# Nanobody variants against a DprA winged helix domain-containing protein

The target was a DprA winged helix domain-containing protein from the Terrabacteria group.

Target sequence: MKLPNKVITYKESLLAKFPIVLAILKDQEIAVDLLYKKMKSKVDDIGEFMEIMDCLYALGKIELDVKKGVIRYVA

Starting nanobody, numbered sequentially along its chain: QWQLVESGGGLVQAGGSLRLSCTASGFTFSSYSFGWYRQTAGNEREWVAFIFRQVLAIYADSVKGRFTISRDNAKNTVYLQMNSLKPEDTAVYYCAAKRTGYHGTSWGQGTPVTVSS

In silico complex, binder last:
């Protein structure tokens, strides 16, 4: 059986990174700049990081604490 | 058709301040996240600051404590307040916009900033 080589769509590539971010957030709330630092080797740039964060926020999986400047997992 | 127009660049002495503005037109401003990038000759654009969901600012390490990003939704404008400027801050500064849930970045034409020693 021969599996085709496929170019992964941008959405599929982005979705694949959601569990990585959520695994970090399940352990601790974290400052947004430190979260980016931990993700830096796994994302192309700050823009991709922001898109992941936007999606997770829209899905209700994270919340923002503006006073603390931190991001928190929503169970 | 939508546009990003930067302004406020110029020549300033080291230690000085500038405020850059980026005015957006032709789209729903609240549906976008905005940031600032900069570019020196012969180099790729370097991220400077981003404001997530109108509220949460994030900065590159090289500018933390000196630069502040903000937005005024009534004026469809994003600002970059640059204090304690250094000669290494000399670059063309670009406003960038990303629509929530979409791939791709929209760019302004840039505003040059020169910091003299």
């Amino acid at each position: 059986m021969k599996l085709p080589n496929k170019v992964i769509t941008y959405k599929e590539s982005l979705l694949a990174k959601f569990p990585i971010v959520l695994a970090i957030l399940k352990d601790q709330e974290i400052a947004v700049d430190l979260l980016y630092k931990k993700m830096k080797s796994k994302v192309d740039d700050i823009g991709e990081f922001m898109e992941i964060m936007d999606c997770l926020y829209a899905l209700g999986k994270i919340e923002l604490d503006v006073k603390k400047g931190v991001i928190r997992y929503v169970a | 058709q939508w546009q990003l127009v930067e302004s406020g660049g110029g020549l300033v002495q080291a230690g000085g301040s500038l405020r850059l503005s980026c005015t957006a037109s032709g789209f729903t401003f609240s549906s976008y996240s905005f940031g600032w990038y900069r570019q020196t000759a012969g180099n790729e654009r370097e991220w400077v600051a981003f404001i997530f969901r109108q509220v949460l600012a994030i900065y590159a390490d090289s500018v933390k404590g000196r630069f502040t990003i903000s937005r005024d939704n009534a004026k469809n404008t994003v600002y970059l307040q640059m204090n304690s400027l250094k000669p290494e801050d000399t670059a063309v500064y670009y406003c960038a916009a990303k629509r929530t849930g979409y791939h791709g970045t929209s760019w302004g034409q840039g505003t040059p900033v020169t910091v003299s020693s």

Every structure and every effect on binding described here was predicted by computation, not measured.

## CDR2 and the surface around target D54 and L64

The first design combined F52→K and V55→L in CDR2, which pushed predicted binding downward. In the starting nanobody, F52 lay against target M50, M53, D54 and L64, and V55 against target V66. The variant could not be placed reliably on the target. A charged lysine probably suited that largely nonpolar patch poorly, though the effects of the two changes were not separated.

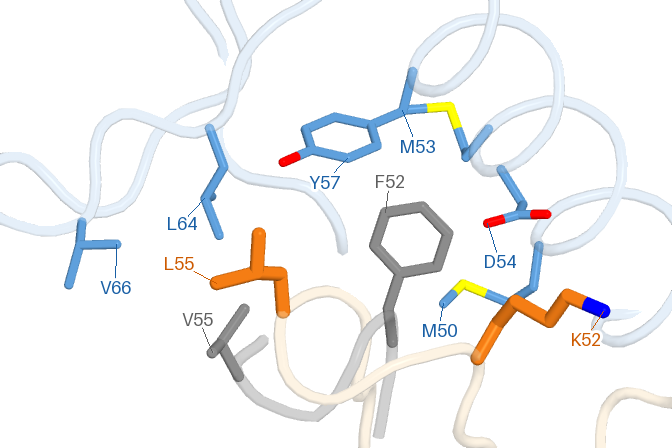
F52→K and V55→L near target M50, M53, D54, L64 and V66, with old side chains gray, new ones orange and target residues blue. Only one of the repeated predictions is pictured each time, with dashes for its possible hydrogen bonds; the description keeps to bonds found in a majority of the models.

For binding to the target, R53→E was predicted to be unfavorable. The arginine had formed a salt bridge with target D54, hydrogen-bonded to its backbone and rested on target Y57 and L64. Glutamate kept only the Y57 contact and brought a negative charge near D54, suggesting repulsion.

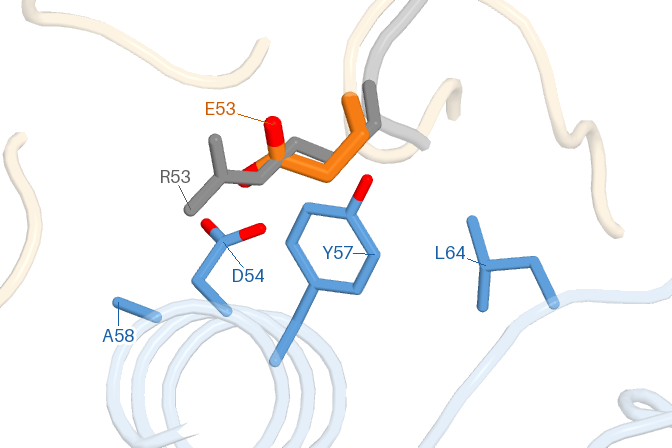
R53→E beside target D54, Y57 and L64.

Upon R53→H, the complex was predicted to form less readily. Histidine still touched target Y57 but gave up D54 and L64, perhaps for lack of reach. Gains elsewhere, including a salt bridge from binder D61 to target K37, did not make up the difference.

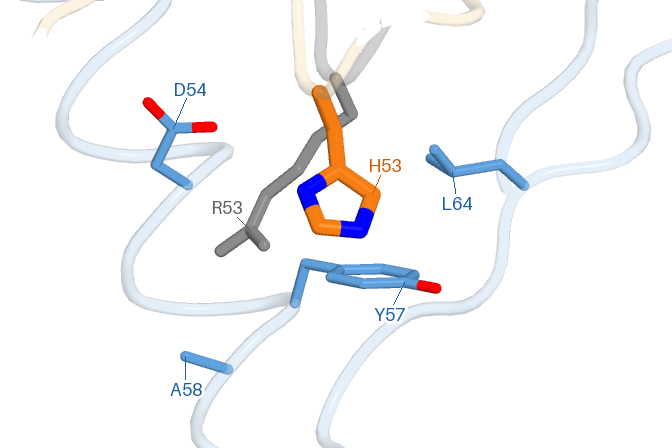
R53→H beside target D54, Y57 and L64.

Pairing L56→F in CDR2 with K98→N in CDR3 moved computed binding down. Binder L56 had nestled against target V32, L64 and G69, while binder K98 lay on target G47 and formed a salt bridge with E51. No dependable model of the complex emerged, so crowding by the ring and loss of the positive charge remained only possible causes.

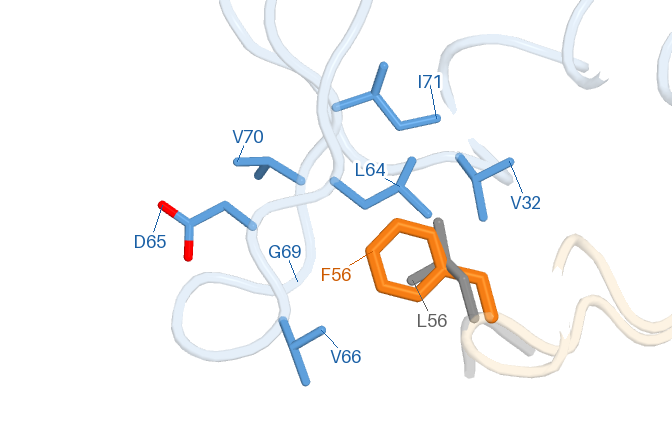
L56→F among target V32, L64, V66 and G69.

R53→M had essentially no predicted effect, and the starting nanobody remained the running best. The salt bridge to target D54 disappeared, but methionine lay along target M53, Y57 and I62 and made a backbone hydrogen bond to D54. Binder F52 lost target L64, and binder V55 lost target V66. A long, flexible side chain apparently could serve here without a positive charge.

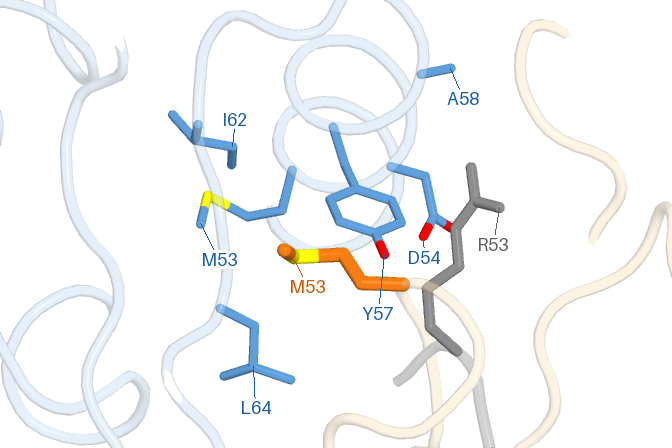
R53→M with target M53, D54, Y57 and I62.

## CDR1 and CDR3 along the target helix from G47 to D54

With S33→N and K98→R, the complex was expected to form more readily, and this design became the running best. Binder S33 had only grazed target D54, whereas asparagine hydrogen-bonded to it and reached target M50. Binder R98 preserved the contact with target G47 and the salt bridge to E51, and binder H103 gained a hydrogen bond to target Y10. Asparagine's extra reach was a plausible cause, but neither change was tested alone.

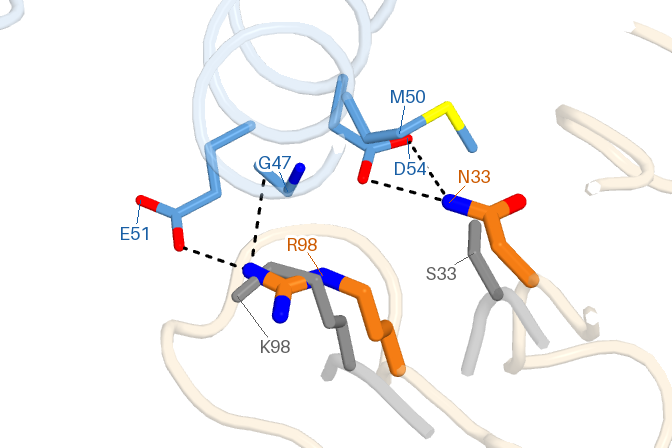
S33→N and K98→R facing target G47, M50, E51 and D54.

T100→P sent predicted binding downward. Proline sat against target D54 as threonine had, and binder R98 added packing against target E51, so the contacts did not explain the decline. Proline may have restricted the CDR3 backbone.

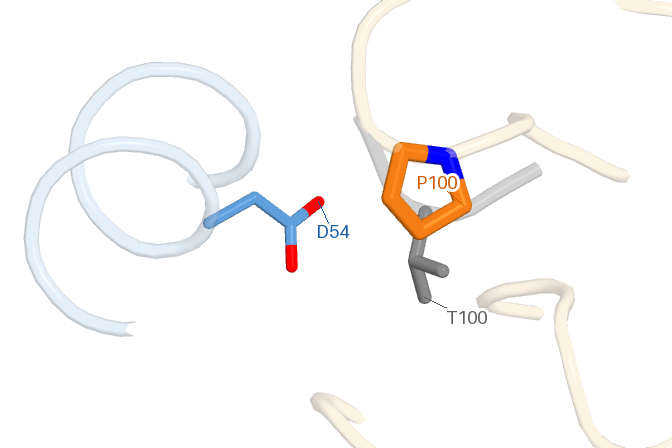
T100→P next to target D54.

The combination of N33→Y and R98→T was computed to be strongly unfavorable. Tyrosine still touched target M50 and hydrogen-bonded to D54. Threonine, however, made no lasting contact, giving up target G47 and the E51 salt bridge, and binder H103 lost its hydrogen bonds to target Y10 and E51. The lost contacts pointed toward CDR3, although the tyrosine may have contributed.

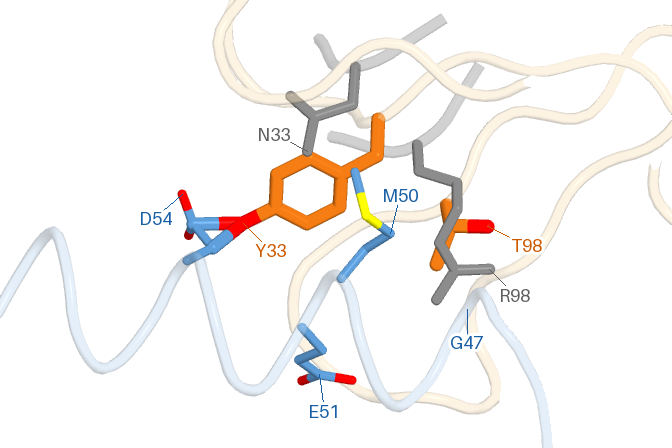
N33→Y and R98→T facing target G47, M50, E51 and D54.

Upon N33→P and F52→P, the modelled complex formed far less readily. These changes removed the asparagine that bonded to target D54 and the ring that covered target M50, M53 and L64. The variant's position on the target was uncertain, and the prolines could also have distorted CDR1 and CDR2.

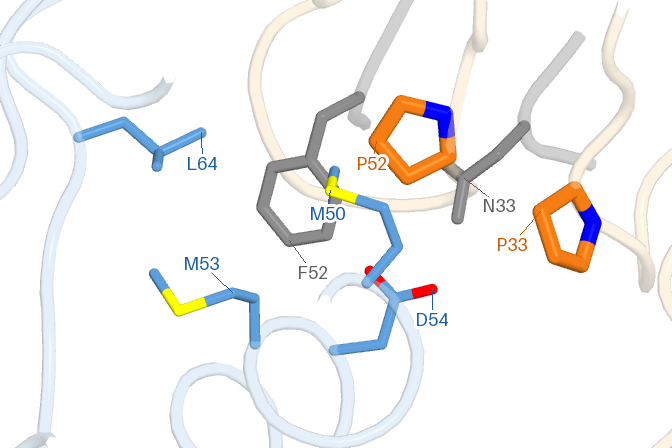
N33→P and F52→P near target M50, M53, D54 and L64.

## The binder loops near target V66, D54 and Y10

Together, V55→G and T105→L pushed predicted binding upward, and both entered the running best. Glycine only brushed target V66, but binder L56 now reached that residue, and binder Q54 settled against target Y57 and L64. Binder R53 lost target Y57 and its salt bridge with D54, and binder F52 also lost D54. CDR3 position 105 had no stable contact before or after. Glycine may have let CDR2 settle into a better fit.

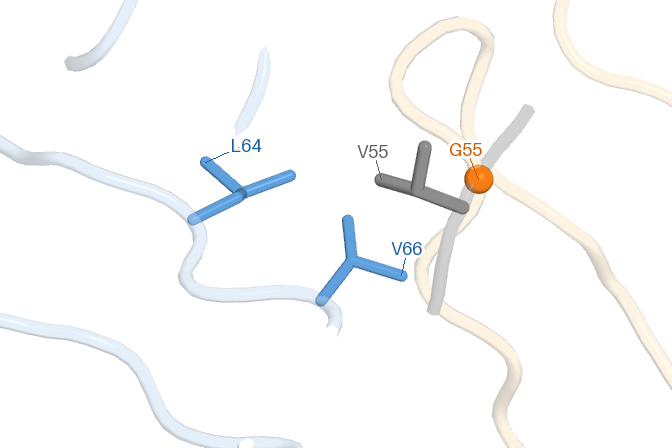
V55→G beside target L64 and V66.

For N33→Y with H103→R, the prediction was unfavorable. Tyrosine retained target M50 and the D54 hydrogen bond while adding E51, and arginine stayed on target Y10 and formed a salt bridge with target D44. Further polar contacts appeared elsewhere, although binder T100 left target D54. Since the contacts were mostly gains, they offered no clear explanation.

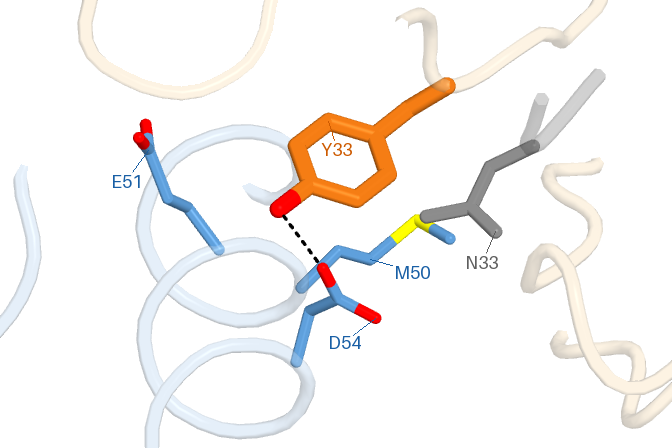
N33→Y with target M50, E51 and D54.

After G55→S and L56→F, the complex was predicted to form much less readily. Serine, like glycine, scarcely met target V66. Phenylalanine kept leucine's partners and added target D65, but binder N33, Q54 and I58 lost their packing against target M50, L64 and I46, respectively. The larger ring, the loss of glycine's flexibility, or both may have shifted the binder.

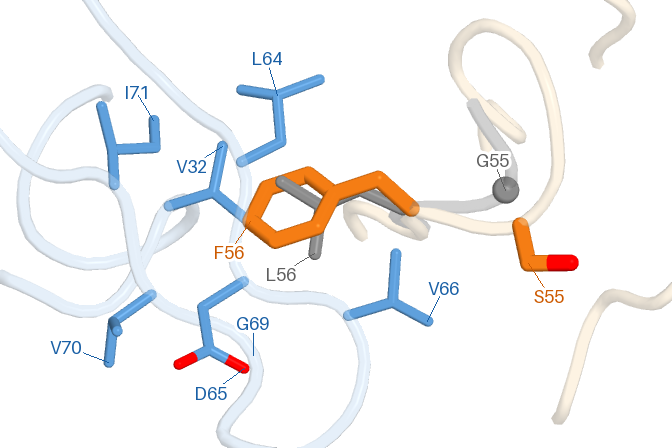
G55→S and L56→F among target V32, L64, D65, V66 and G69.

## The nonpolar face around target M50, and the CDR3 flank

F50→V in CDR2 raised predicted binding and was carried into the running best. Valine touched target I46 and M50, as phenylalanine had, while binder Q54 lost target Y57 and binder I58 lost target Y36. No new contact accounted for the gain, but a compact hydrophobic side chain may have fitted more easily against the helix.

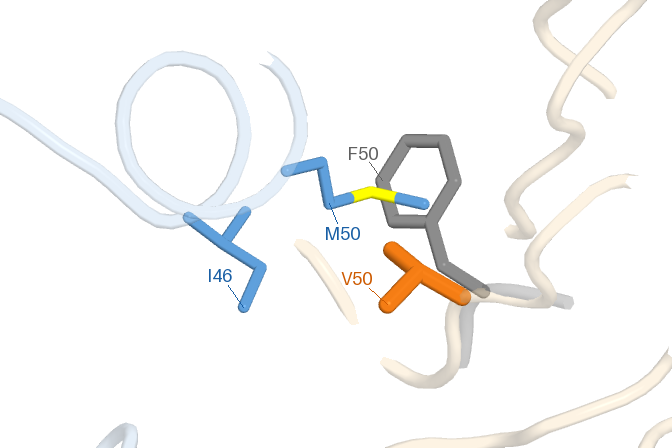
F50→V against target I46 and M50.

The reversion L105→T was computed to be about neutral, so the running best kept leucine. Neither residue engaged the target steadily, and the only contact lost was between binder I58 and target I46. This suggested that V55→G had supplied the benefit in the earlier pair.

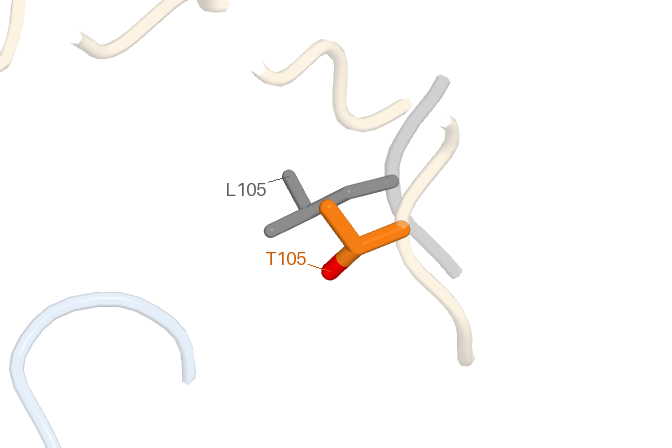
L105→T, with no target residue close enough to be drawn.

Upon V50→S and F52→Y, the modelled complex formed less readily. Serine kept target M50 but lost I46, while tyrosine held the old ring's contacts and added target D54. Binder R53 regained its D54 salt bridge, and binder Y59 made a backbone hydrogen bond to target D33. Placing hydroxyl groups against a nonpolar surface probably cost more than these gains returned.

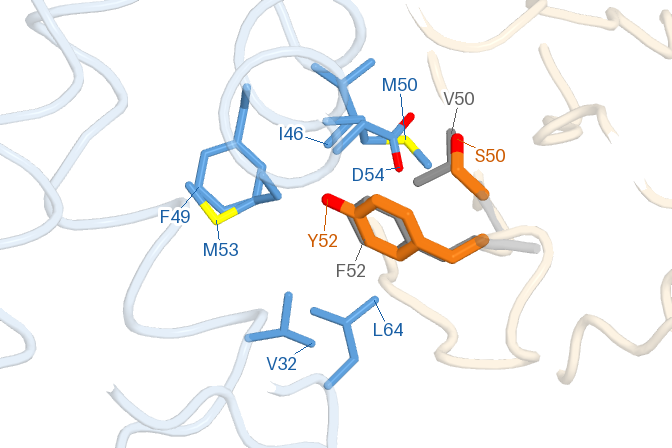
V50→S and F52→Y near target I46, M50, M53, D54 and L64.

V50→W with F52→M drove computed binding down. Tryptophan added target G47 to valine's contacts, and methionine added target D54 to phenylalanine's. Binder R53 and Q54 made polar contacts with D54, but binder N33 lost both D54 and M50, and binder L56 lost target V66. Tryptophan's bulk may have displaced its neighbors, though its share was not isolated.

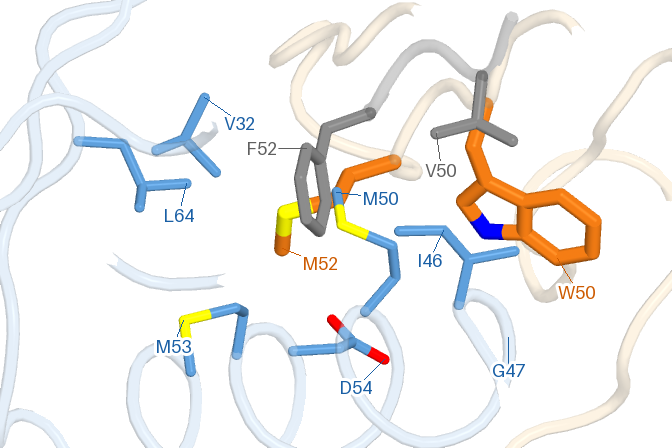
V50→W and F52→M near target I46, G47, M50, M53 and D54.

## CDR2 against target V32, M53 and L64

L56→Y was predicted to be highly unfavorable. Tyrosine stayed on target L64 and V66 but lost V32 and G69, and binder F52 came away from target L64. Both designs containing F56 had also fared worse, so this site appeared to suit a branched aliphatic side chain better than an aromatic ring.

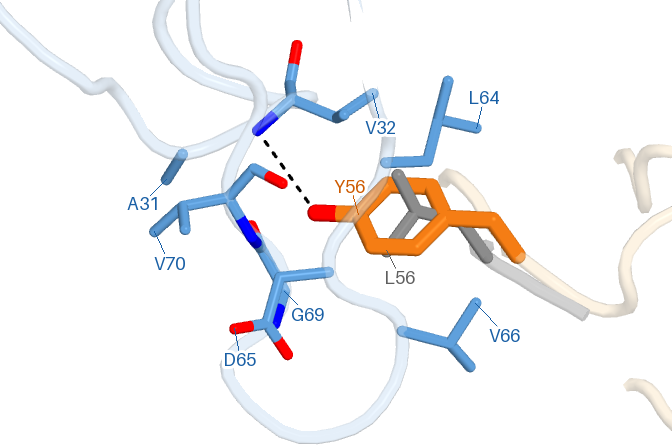
L56→Y among target V32, L64, V66 and G69.

With F52→M alone, the complex was expected to form less readily. Methionine kept target M50 and M53 but traded L64 for D54. Binder R53 and Q54 again bonded to target D54 while binder N33 let go of it, and binder L56 and I58 lost target L64 and D33, respectively. The rigid phenyl ring seemed better at spanning the target's helix and neighboring strand.

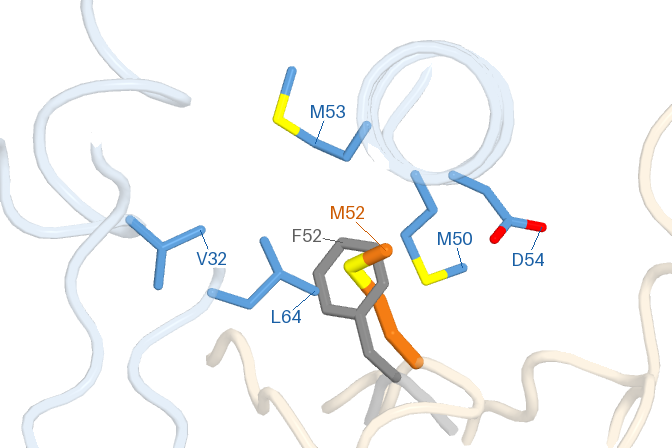
F52→M with target M50, M53, D54 and L64.

## The interface as a whole

The best design carried S33→N, F50→V, V55→G, K98→R and T105→L. It was predicted to bind far better than the starting nanobody, and its interface was modelled with confidence.

Its sequence: QWQLVESGGGLVQAGGSLRLSCTASGFTFSSYNFGWYRQTAGNEREWVAVIFRQGLAIYADSVKGRFTISRDNAKNTVYLQMNSLKPEDTAVYYCAARRTGYHGLSWGQGTPVTVSS

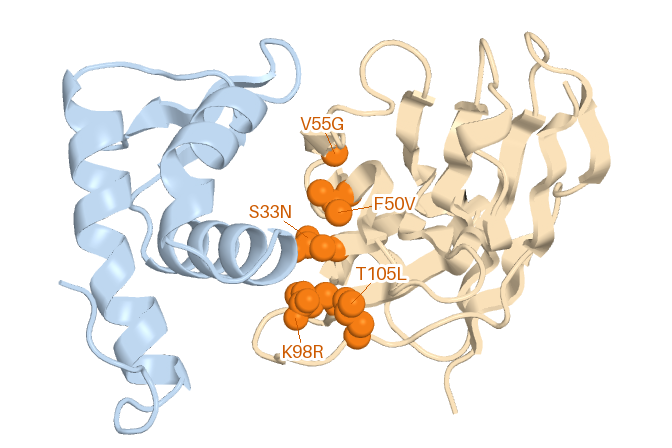
The whole final complex, with the target pale blue, the binder pale orange and side chains that differ from the start as orange spheres.

The predictions favored a hydrophobic center built largely from CDR2. It consisted of a compact V50 on target I46 and M50, the F52 ring on target M50, M53 and L64, and an aliphatic L56 on target V32, L64, V66 and G69, with a flexible glycine at binder position 55. Binder W47 and I58 extended this surface around target I46, and framework K64 paired with target D33, though none of these was varied.

Around that center, the favored design placed a small hydrogen-bonding N33 at target D54, T100 on the same residue, H103 on target Y10 and a long, basic R98 on target G47. The salt bridges from binder R53 and R98 were absent from the final model, so neither appeared essential, and binder position 105 accepted leucine or threonine.

The predictions argued against tyrosine at binder position 56, methionine at 52, glutamate or histidine at 53, phenylalanine at 50 and proline at 100. Paired changes also cast doubt on phenylalanine at 56, the other replacements tried for F52, serine or tryptophan at 50, tyrosine or proline at 33, and short neutral residues at 98. Overall, they favored well-sized nonpolar side chains over added bulk or extra salt bridges.